Side-chain preferences of a minibinder against major sperm protein

Target, major sperm protein from Strongyloidea (possibly a single domain of it): MSKEKKKEPSQAAPPSTTSTPQARDEAYLLNRPGEPEFKMALTPTKVTFQCTAEKKPVWSDVRVTNITKDRHSYKVKCTSADIFRVQPPLGFIKPGETGTIRMWFQNKEIPEGHRHYFAIYHIKCAEGKTVKEIWTKSVKPDGVKRIAAVFEKIPENDKK

Starting minibinder, 64 residues: MSNEEFLESLKSYEVDDDPELKKMFFSSLRFLYEFSDEKERKFIIRAVSEKFGISEEEVKKKLQ

Here is the predicted structure of the unmutated complex.
């Protein structure tokens, strides 16, 4: 009867030379047990980084639209703060509003394997509350979605 | 999107009455500023100065 998602699915081993991942390889992106379905619109649904040989930071933008009739706060987490930054990582979105979230990749070393993601949480909130009052340790979000970080190498002889 | 378009999209970002959110906003802007060219940096400084009603000199200090 119990279904469990594995929290330690990988040895962090690099994927093989086969570079055509199947949709089923995205099990790590599924909601954990008890996590509610995401209720905002996201565009795009992957975060693709165009990684230059110069090893300069790169970014990729995600737009979140509040398609509900209520005001929400959102919170963004990433798998590794050592290699990613998020701007802004927290915020508010009124009904019908679209927010832009800039995801940064440091681009010092392209990770092997495709287990990195950004998790976007949202929760209905009243005006006048601070993010600390909303995002307590015990709060249950109204929706969660994980979107993959995808790394695309720019060929070495393409310098710009 | 361009840095100009991104900063424009943040105009509705509600930071004023939440000191923790404001700190996070400036922290993330330092990262953007550090990796921007001179033209983009000038735009960032102006946009932030307008958003928070503080001088461009004060913005520069916060983004160092």
């Amino acid at each position: 009867m119990s279904k469990e998602k594995k929290k330690e699915p990988s040895q962090a081993a690099p994927p093989s030379t086969t570079s055509t991942p199947q949709a089923r390889d995205e099990a790590y992106l599924l909601n954990r047990p008890g996590e509610p379905e995401f209720k905002m619109a996201l565009t795009p649904t992957k975060v693709t980084f165009q990684c230059t040989a110069e090893k300069k930071p790169v970014w990729s933008d995600v737009r979140v639209t509040n398609i509900t009739k209520d005001r929400h706060s959102y919170k963004v987490k990433c798998t590794s703060a050592d290699i990613f930054r998020v701007q802004p990582p927290l915020g508010f979105i009124k009904p019908g509003e679209t927010g832009t979230i800039r995801m940064w990749f440091q681009n010092k070393e392209i990770p092997e394997g495709h287990r990195h993601y950004f998790a976007i949480y949202h929760i209905k909130c009243a005006e006048g509350k601070t993010v600390k009052e909303i995002w307590t340790k015990s709060v249950k979000p109204d929706g969660v979605k994980r979107i993959a970080a995808v790394f695309e190498k720019i060929p070495e002889n393409d310098k710009k | 999107m361009s840095n100009e378009e991104f900063l424009e999209s943040l105009k509705s970002y509600e930071v004023d009455d939440d000191p923790e959110l404001k700190k996070m906003f400036f922290s993330s802007l330092r990262f953007l500023y550090e990796f921007s060219d001179e033209k983009e940096r000038k735009f960032i400084i102006r946009a932030v100065s307008e958003k928070f009603g503080i001088s461009e000199e004060e913005v520069k200090k916060k983004l160092q």

The site is formed mainly by β-strands of the target and their adjoining loops. Target Q87, P88, P89, L90 and F92 run through it, accompanied by target D61, T100 and R102 in one region, P57, R85 and W104 in another, and R71, T130 and V131 in a third. In the starting binder, M1 and helix 1 (N3, F6) lie against the region around target R102. A binder loop carries Y13, E14 and D18, and helix 2 extends from target V131 to target W104, presenting binder L21, M24, S28, F31, L32 and F35.

All structures and binding outcomes described here are computed, and none has been measured. Every mutation is in the binder, and each variant is built on, and compared with, the best design so far.

(1) The predicted interaction between the target and the L32->Y variant suffers. Binder L32, in helix 2, rests against target W104, whereas the tyrosine variant cannot be placed on the target with confidence. A larger, more rigid side chain with a polar tip may fit poorly beside the indole ring. Leucine is retained.

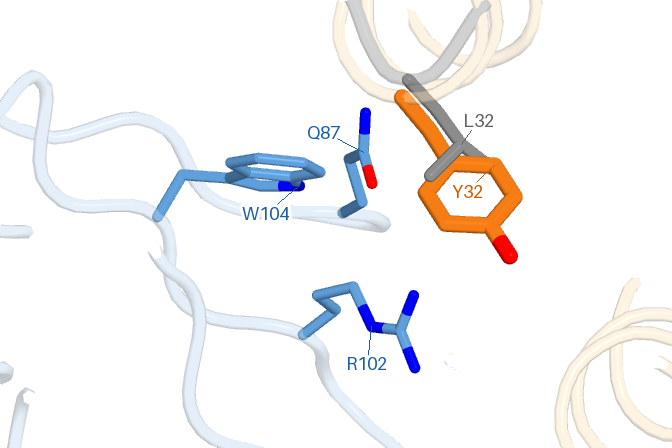
L32->Y laid onto the earlier design's pose near target Q87, R102 and W104, with the old side chain gray, the new one orange and target residues blue. Each close-up shows one of several predicted models, with close polar atoms joined by dashes; the discussion ignores those that don't recur across predictions.

(2) With F6->Y + F35->W, predicted binding improves. Binder Y6 preserves the phenylalanine's packing against target Q87, T100 and R102 and adds a hydrogen bond to the Q87 backbone. In helix 2, binder W35 still meets target P57 but gives up target W104. The new hydrogen bond is a plausible source of the gain, although this pair cannot assign the credit. Both mutations are carried forward.

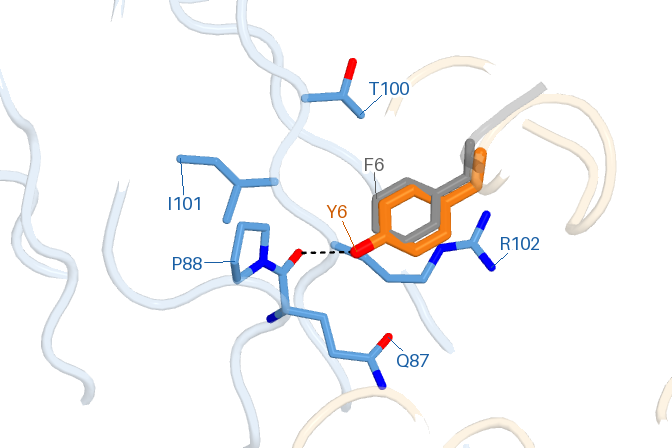
F6->Y with target Q87, P88, T100 and R102.

(3) The Y6->F + Y13->F mutant is expected to bind the target less avidly than the best design so far. Both tyrosines lose their hydroxyls, which had formed hydrogen bonds to the target backbone, binder Y6 at target Q87 and binder Y13 at target L90. No reliable pose emerges, the two losses cannot be separated here, and the tyrosines stay.

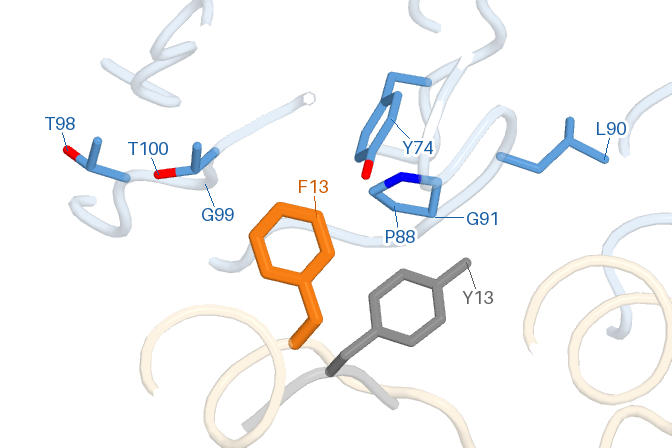
Y13->F with target Y74, P88, L90 and G91.

(4) The modelled interaction with the target also suffers in the single Y13->F variant. The ring of this loop residue remains against target P88 and reaches target G91, but the hydrogen bond to the backbone of target L90 disappears. Aromatic packing alone appears to be an incomplete substitute for a ring anchored by its hydroxyl, and binder Y13 is kept.

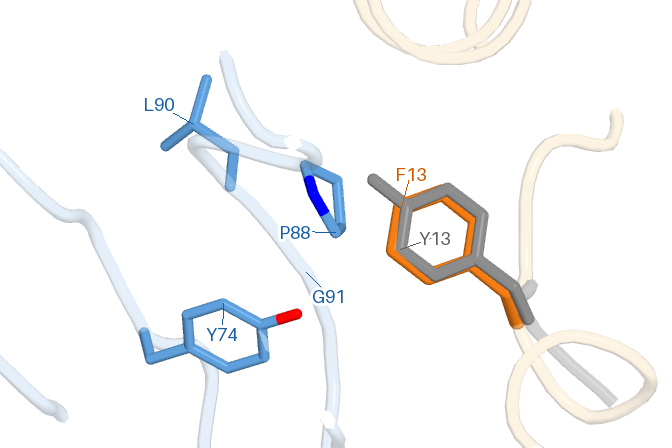
Y13->F beside target Y74, P88, L90 and G91.

(5) With E14->F + E20->M, computed binding weakens sharply. In the best design so far, binder E14 forms salt bridges with target R71 and K94 and lies against target F92, while binder E20 contacts target V131. The variant has no well-defined placement. Removing a carboxylate that faces basic residues is a likely cost, though the mutation at binder position 20 may contribute. Neither is adopted.

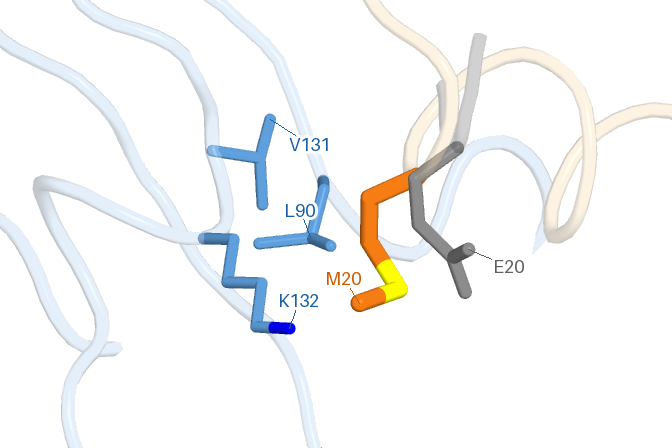
E20->M with target L90, V131 and K132.

(6) The F52->M mutant is predicted to bind the target more avidly than the best design so far. Binder position 52 lies in helix 3 and makes no persistent contact with the target as either residue, so the contacts do not explain the gain. A flexible methionine might ease the packing of the binder's own helices. The mutation is carried forward alongside binder Y6 and W35.

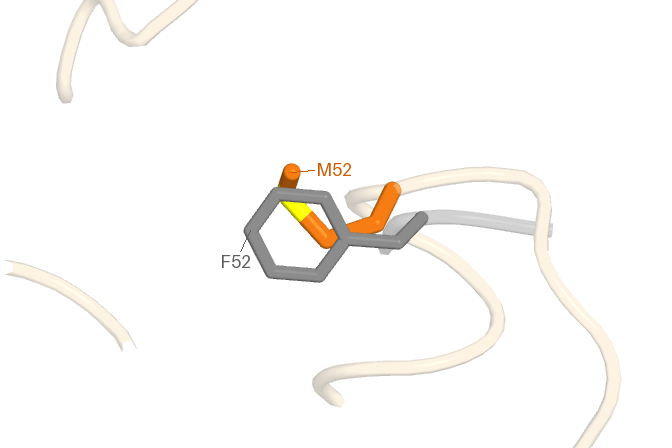
F52->M, with no target residue near enough to be drawn.

(7) The predicted interaction between the target and the Y6->D + D18->N variant suffers greatly. Binder Y6 had bonded to the backbone of target Q87 and packed against target T100 and R102. Binder D18 had touched target T130 and bonded to the backbone of target V131. Aspartate lacks the reach and ring surface of tyrosine, and neutral asparagine may be a poorer partner for a backbone amide. Without a dependable pose, either explanation remains possible, and the pair is discarded.

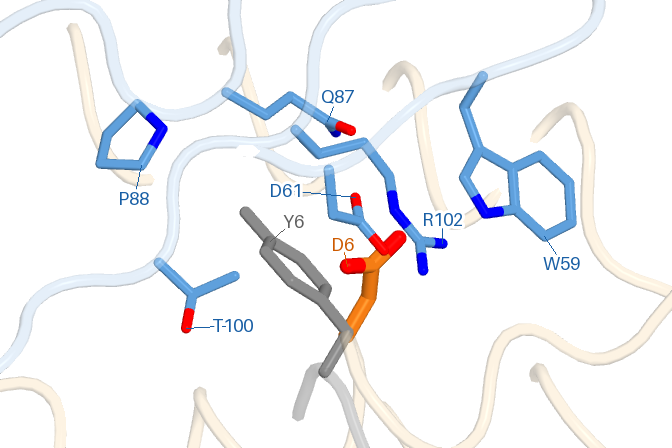
Y6->D laid onto the earlier design's pose, with target D61, Q87, T100 and R102.

(8) With F43->E, modelled binding weakens markedly. Binder F43, in helix 3, has no lasting contact with the target, yet the glutamate variant cannot be positioned reliably. The cause is presumably indirect: a charge in place of a hydrophobic ring could disturb the fold that supports the binding face. Phenylalanine stays.

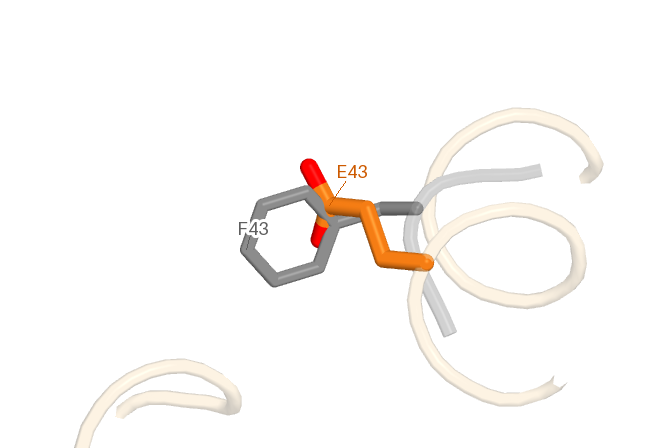
F43->E, with no target residue within drawing distance.

(9) The N3->F + Y6->W mutant is expected to bind far less avidly than the best design so far. The mutations remove the amide of binder N3, a residue hydrogen-bonded to target R102, and the hydroxyl of binder Y6, bonded to the backbone of target Q87. They also add bulk to one face of helix 1. The resulting pose is uncertain, so lost bonds cannot be distinguished from crowding, and neither mutation is kept.

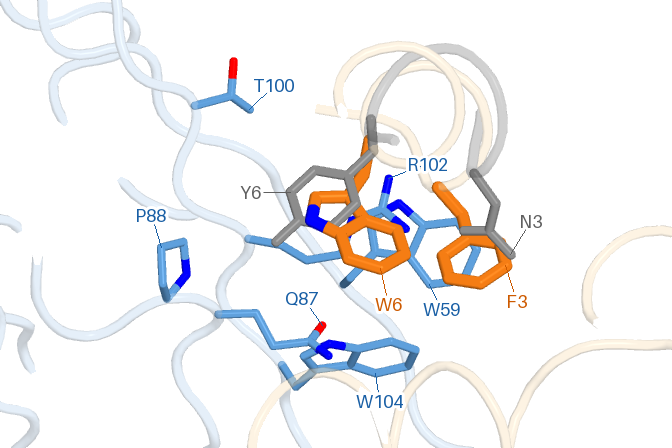
N3->F + Y6->W laid onto the earlier design's pose, with target W59, Q87, R102 and W104.

(10) The computed interaction between the target and the S28->T variant suffers severely. Binder S28, in helix 2, sits against target Q87, and with threonine no trustworthy pose is obtained. Only a methyl group is added, but branching so near the backbone may be hard to accommodate where the helix approaches the target, and it is less favorable for the helix itself. Serine is retained.

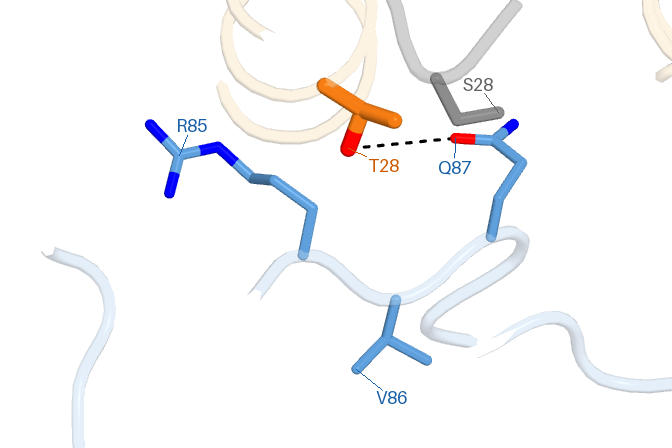
S28->T with target R85, V86 and Q87.

(11) With S28->F, predicted binding weakens. The ring packs against target Q87 and W104, but the binder shifts. Binder Y6 leaves target T100, binder Y13 loses its bond to the backbone of target L90, and binder E14 loses its salt bridge with target R71. The added packing seems to come at the expense of contacts elsewhere. Because the smaller threonine fares worse, volume alone cannot account for this position. Serine again stays.

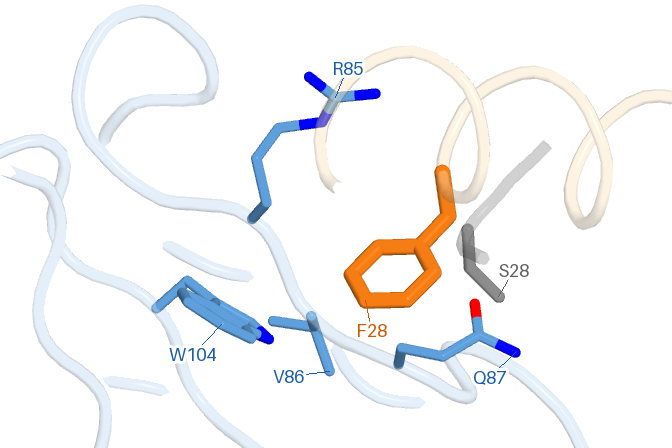
S28->F with target R85, V86, Q87 and W104.

(12) The N3->E + Y6->F mutant is predicted to bind about as well as the best design so far. Its pose, however, differs. Both mutated residues lose their hydrogen bonds, with binder E3 making no stable contact and binder F6 only grazing target R102. Binder M1 exchanges target D61, T100 and R102 for target W59 and W104, and binder E5 also reaches target W59. These new contacts may offset the losses, but without a gain the pair is not adopted.

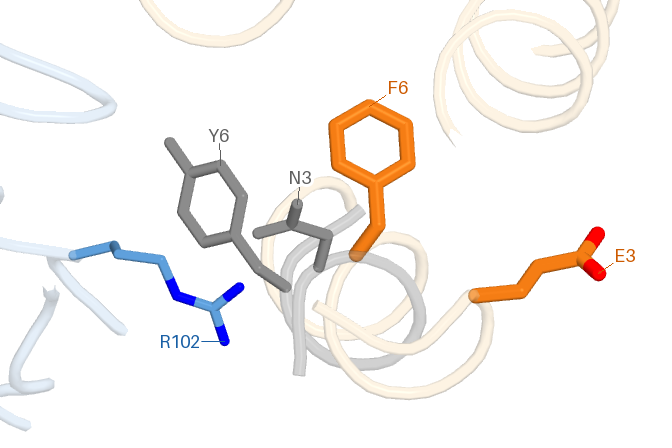
N3->E + Y6->F near target R102, with the old binder laid onto the new pose.

(13) The modelled interaction between the target and the L29->M variant benefits greatly. Binder L29, in helix 2, only brushes target Q87, and methionine makes no sustained contact at all. The gains appear elsewhere, as binder S9 forms a hydrogen bond to target T100 and binder F31 comes against target Q87. The unbranched side chain may allow helices 1 and 2 to settle more favorably on the site. The mutation is carried forward.

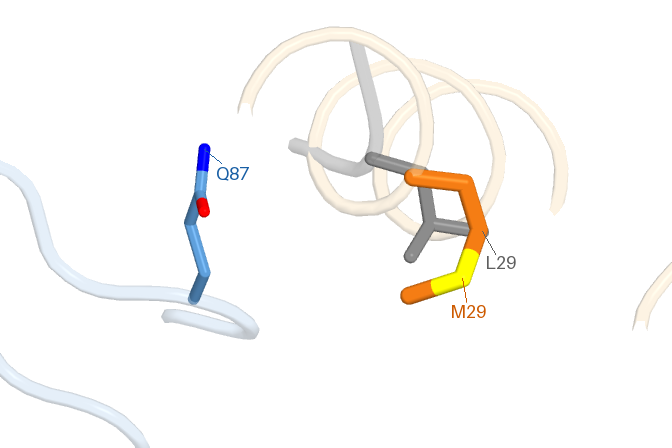
L29->M with target Q87.

(14) With F31->I, computed binding weakens substantially. Binder F31, in helix 2, spans target P57, R85, Q87 and W104, whereas isoleucine reaches only Q87 and W104 of that group. Binder W35 also replaces binder L32 against target W104. A broad, flat ring probably suits this patch, where it can cover proline, arginine and tryptophan surfaces at once. Phenylalanine is retained.

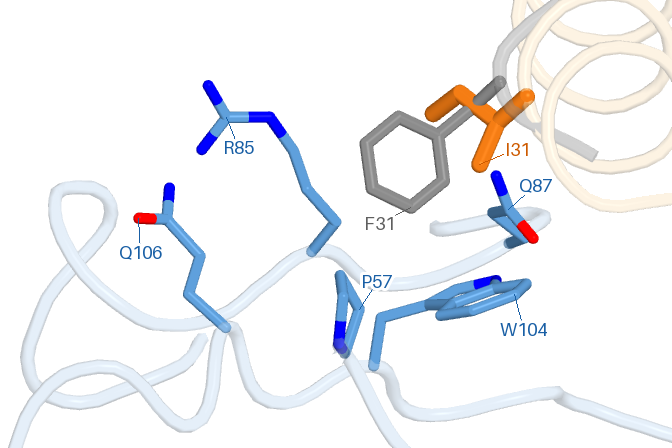
F31->I with target P57, R85, Q87 and W104.

(15) The Y13->K mutant is expected to bind much less avidly than the best design so far. Lysine keeps neither the packing against target P88 nor the bond to the backbone of target L90. Binder M1, S9 and E14 also lose their respective contacts with target R63, T100 and R71. New contacts from binder K11 to target E97 and from the backbone of binder S28 to target Q87 evidently do not compensate. The cost exceeds that of phenylalanine in variant 4, suggesting that the ring matters as well as the hydroxyl. Tyrosine stays.

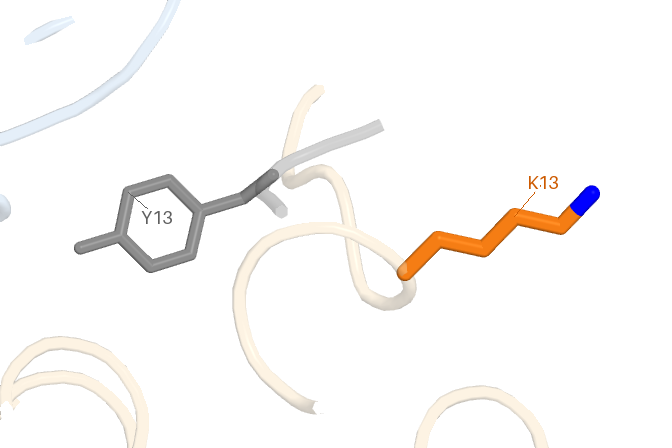
Y13->K, with the old binder laid onto the new pose and no target residue close enough to be drawn.

(16) The predicted interaction between the target and the N3->I + E20->W variant suffers heavily. Binder I3 trades the hydrogen bond to target R102 for packing against target W104, and binder W20 adds target L90 to the existing contact with target V131. The pose moves: binder M1 leaves target D61, R63 and T100 for target W59, and binder Y6 gains a hydrogen bond to target Q87. The extra hydrophobic contact may not repay the displacement of the N-terminus, although neither mutation can be blamed alone. Both are discarded.

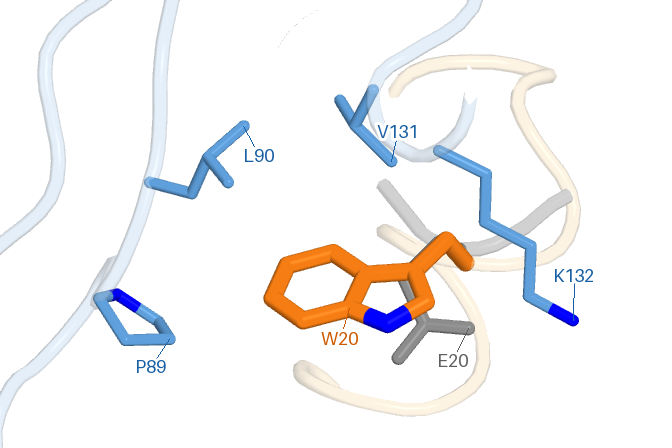
E20->W with target P89, L90, V131 and K132.

(17) With N3->S, modelled binding weakens sharply. Serine still forms a hydrogen bond to target R102, but binder M1 loses target R63 and binder S9 loses its bond to target T100. The shorter side chain may hold helix 1 in a less favorable position, though these modest changes explain so large an effect only in part. Asparagine is kept.

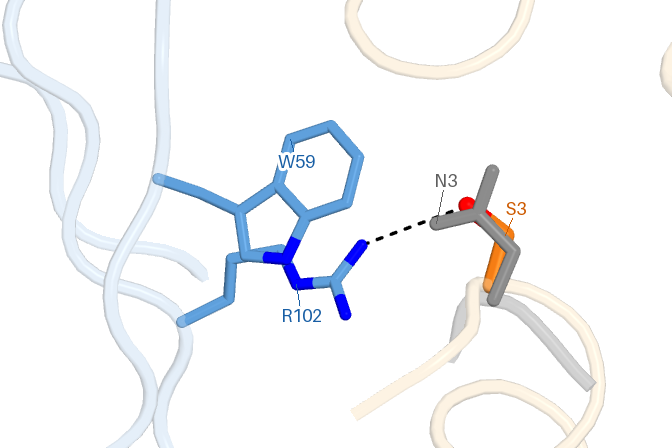
N3->S with target W59 and R102.

(18) The Y6->F mutant is predicted to bind less avidly than the best design so far. Phenylalanine lies against target Q87, T100 and R102 but cannot make tyrosine's bond to the Q87 backbone. Binder M1 also loses target R63, while the backbone of binder S28 gains a bond to target Q87. This single mutation isolates the hydroxyl and supports a contribution from it in variant 2. Its loss may have been masked by the rearrangement in variant 12. Tyrosine is retained.

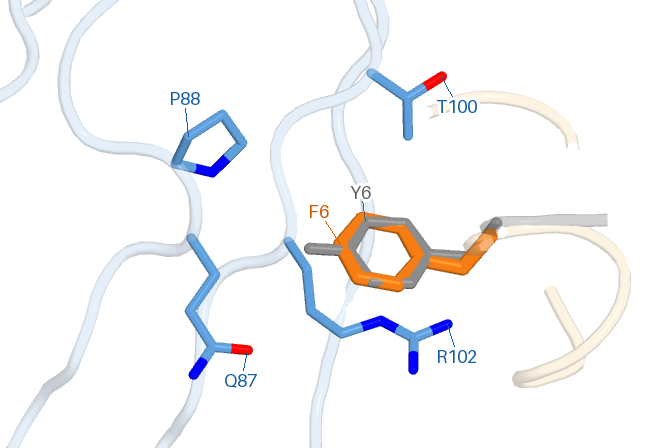
Y6->F with target Q87, P88, T100 and R102.

The best design overall is variant 13, which carries F6->Y + L29->M + F35->W + F52->M. It is predicted to bind far better than the starting design, and its interface is modelled with confidence.

Final sequence: MSNEEYLESLKSYEVDDDPELKKMFFSSMRFLYEWSDEKERKFIIRAVSEKMGISEEEVKKKLQ

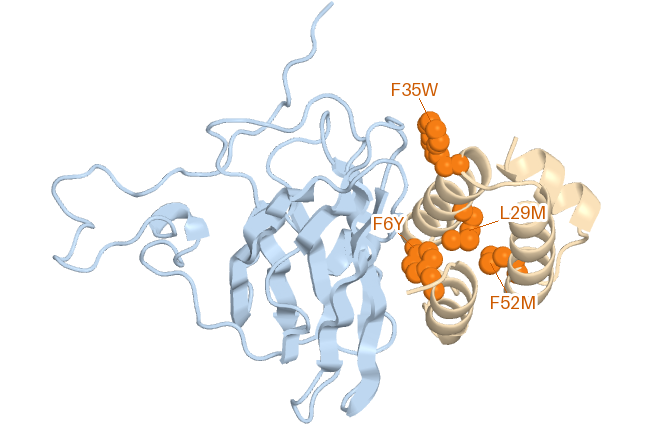
The whole final complex, with the target pale blue, the binder pale orange and the side chains that differ from the start shown as orange spheres.

The predictions favor a binder that combines aromatic packing with hydrogen bonds to the target's backbone. Tyrosine supplies both at binder positions 6 and 13, bonding to target Q87 and L90 respectively. Phenylalanine is preferred at binder position 31, over the patch around target P57 and W104, as are asparagine at position 3, facing target R102, and serine at position 28, against target Q87. Binder L32 suits target W104 better than tyrosine does. Acidic binder E14 and D18 appear well matched to target R71 and the backbone of target V131, but like binder E20 and W35 they are examined only in paired mutations. Binder M1, L21 and M24 supply further contacts whose requirements remain untested.

Away from direct contact, the predictions favor methionine at binder positions 29 and 52 and phenylalanine over glutamate at position 43. They generally disfavor removing either tyrosine hydroxyl, giving up the ring at binder position 13 or 31, shortening binder N3, and placing a branched or bulky residue at position 28. Added hydrophobic contact is likewise disfavored when it shifts the binder away from its established polar contacts.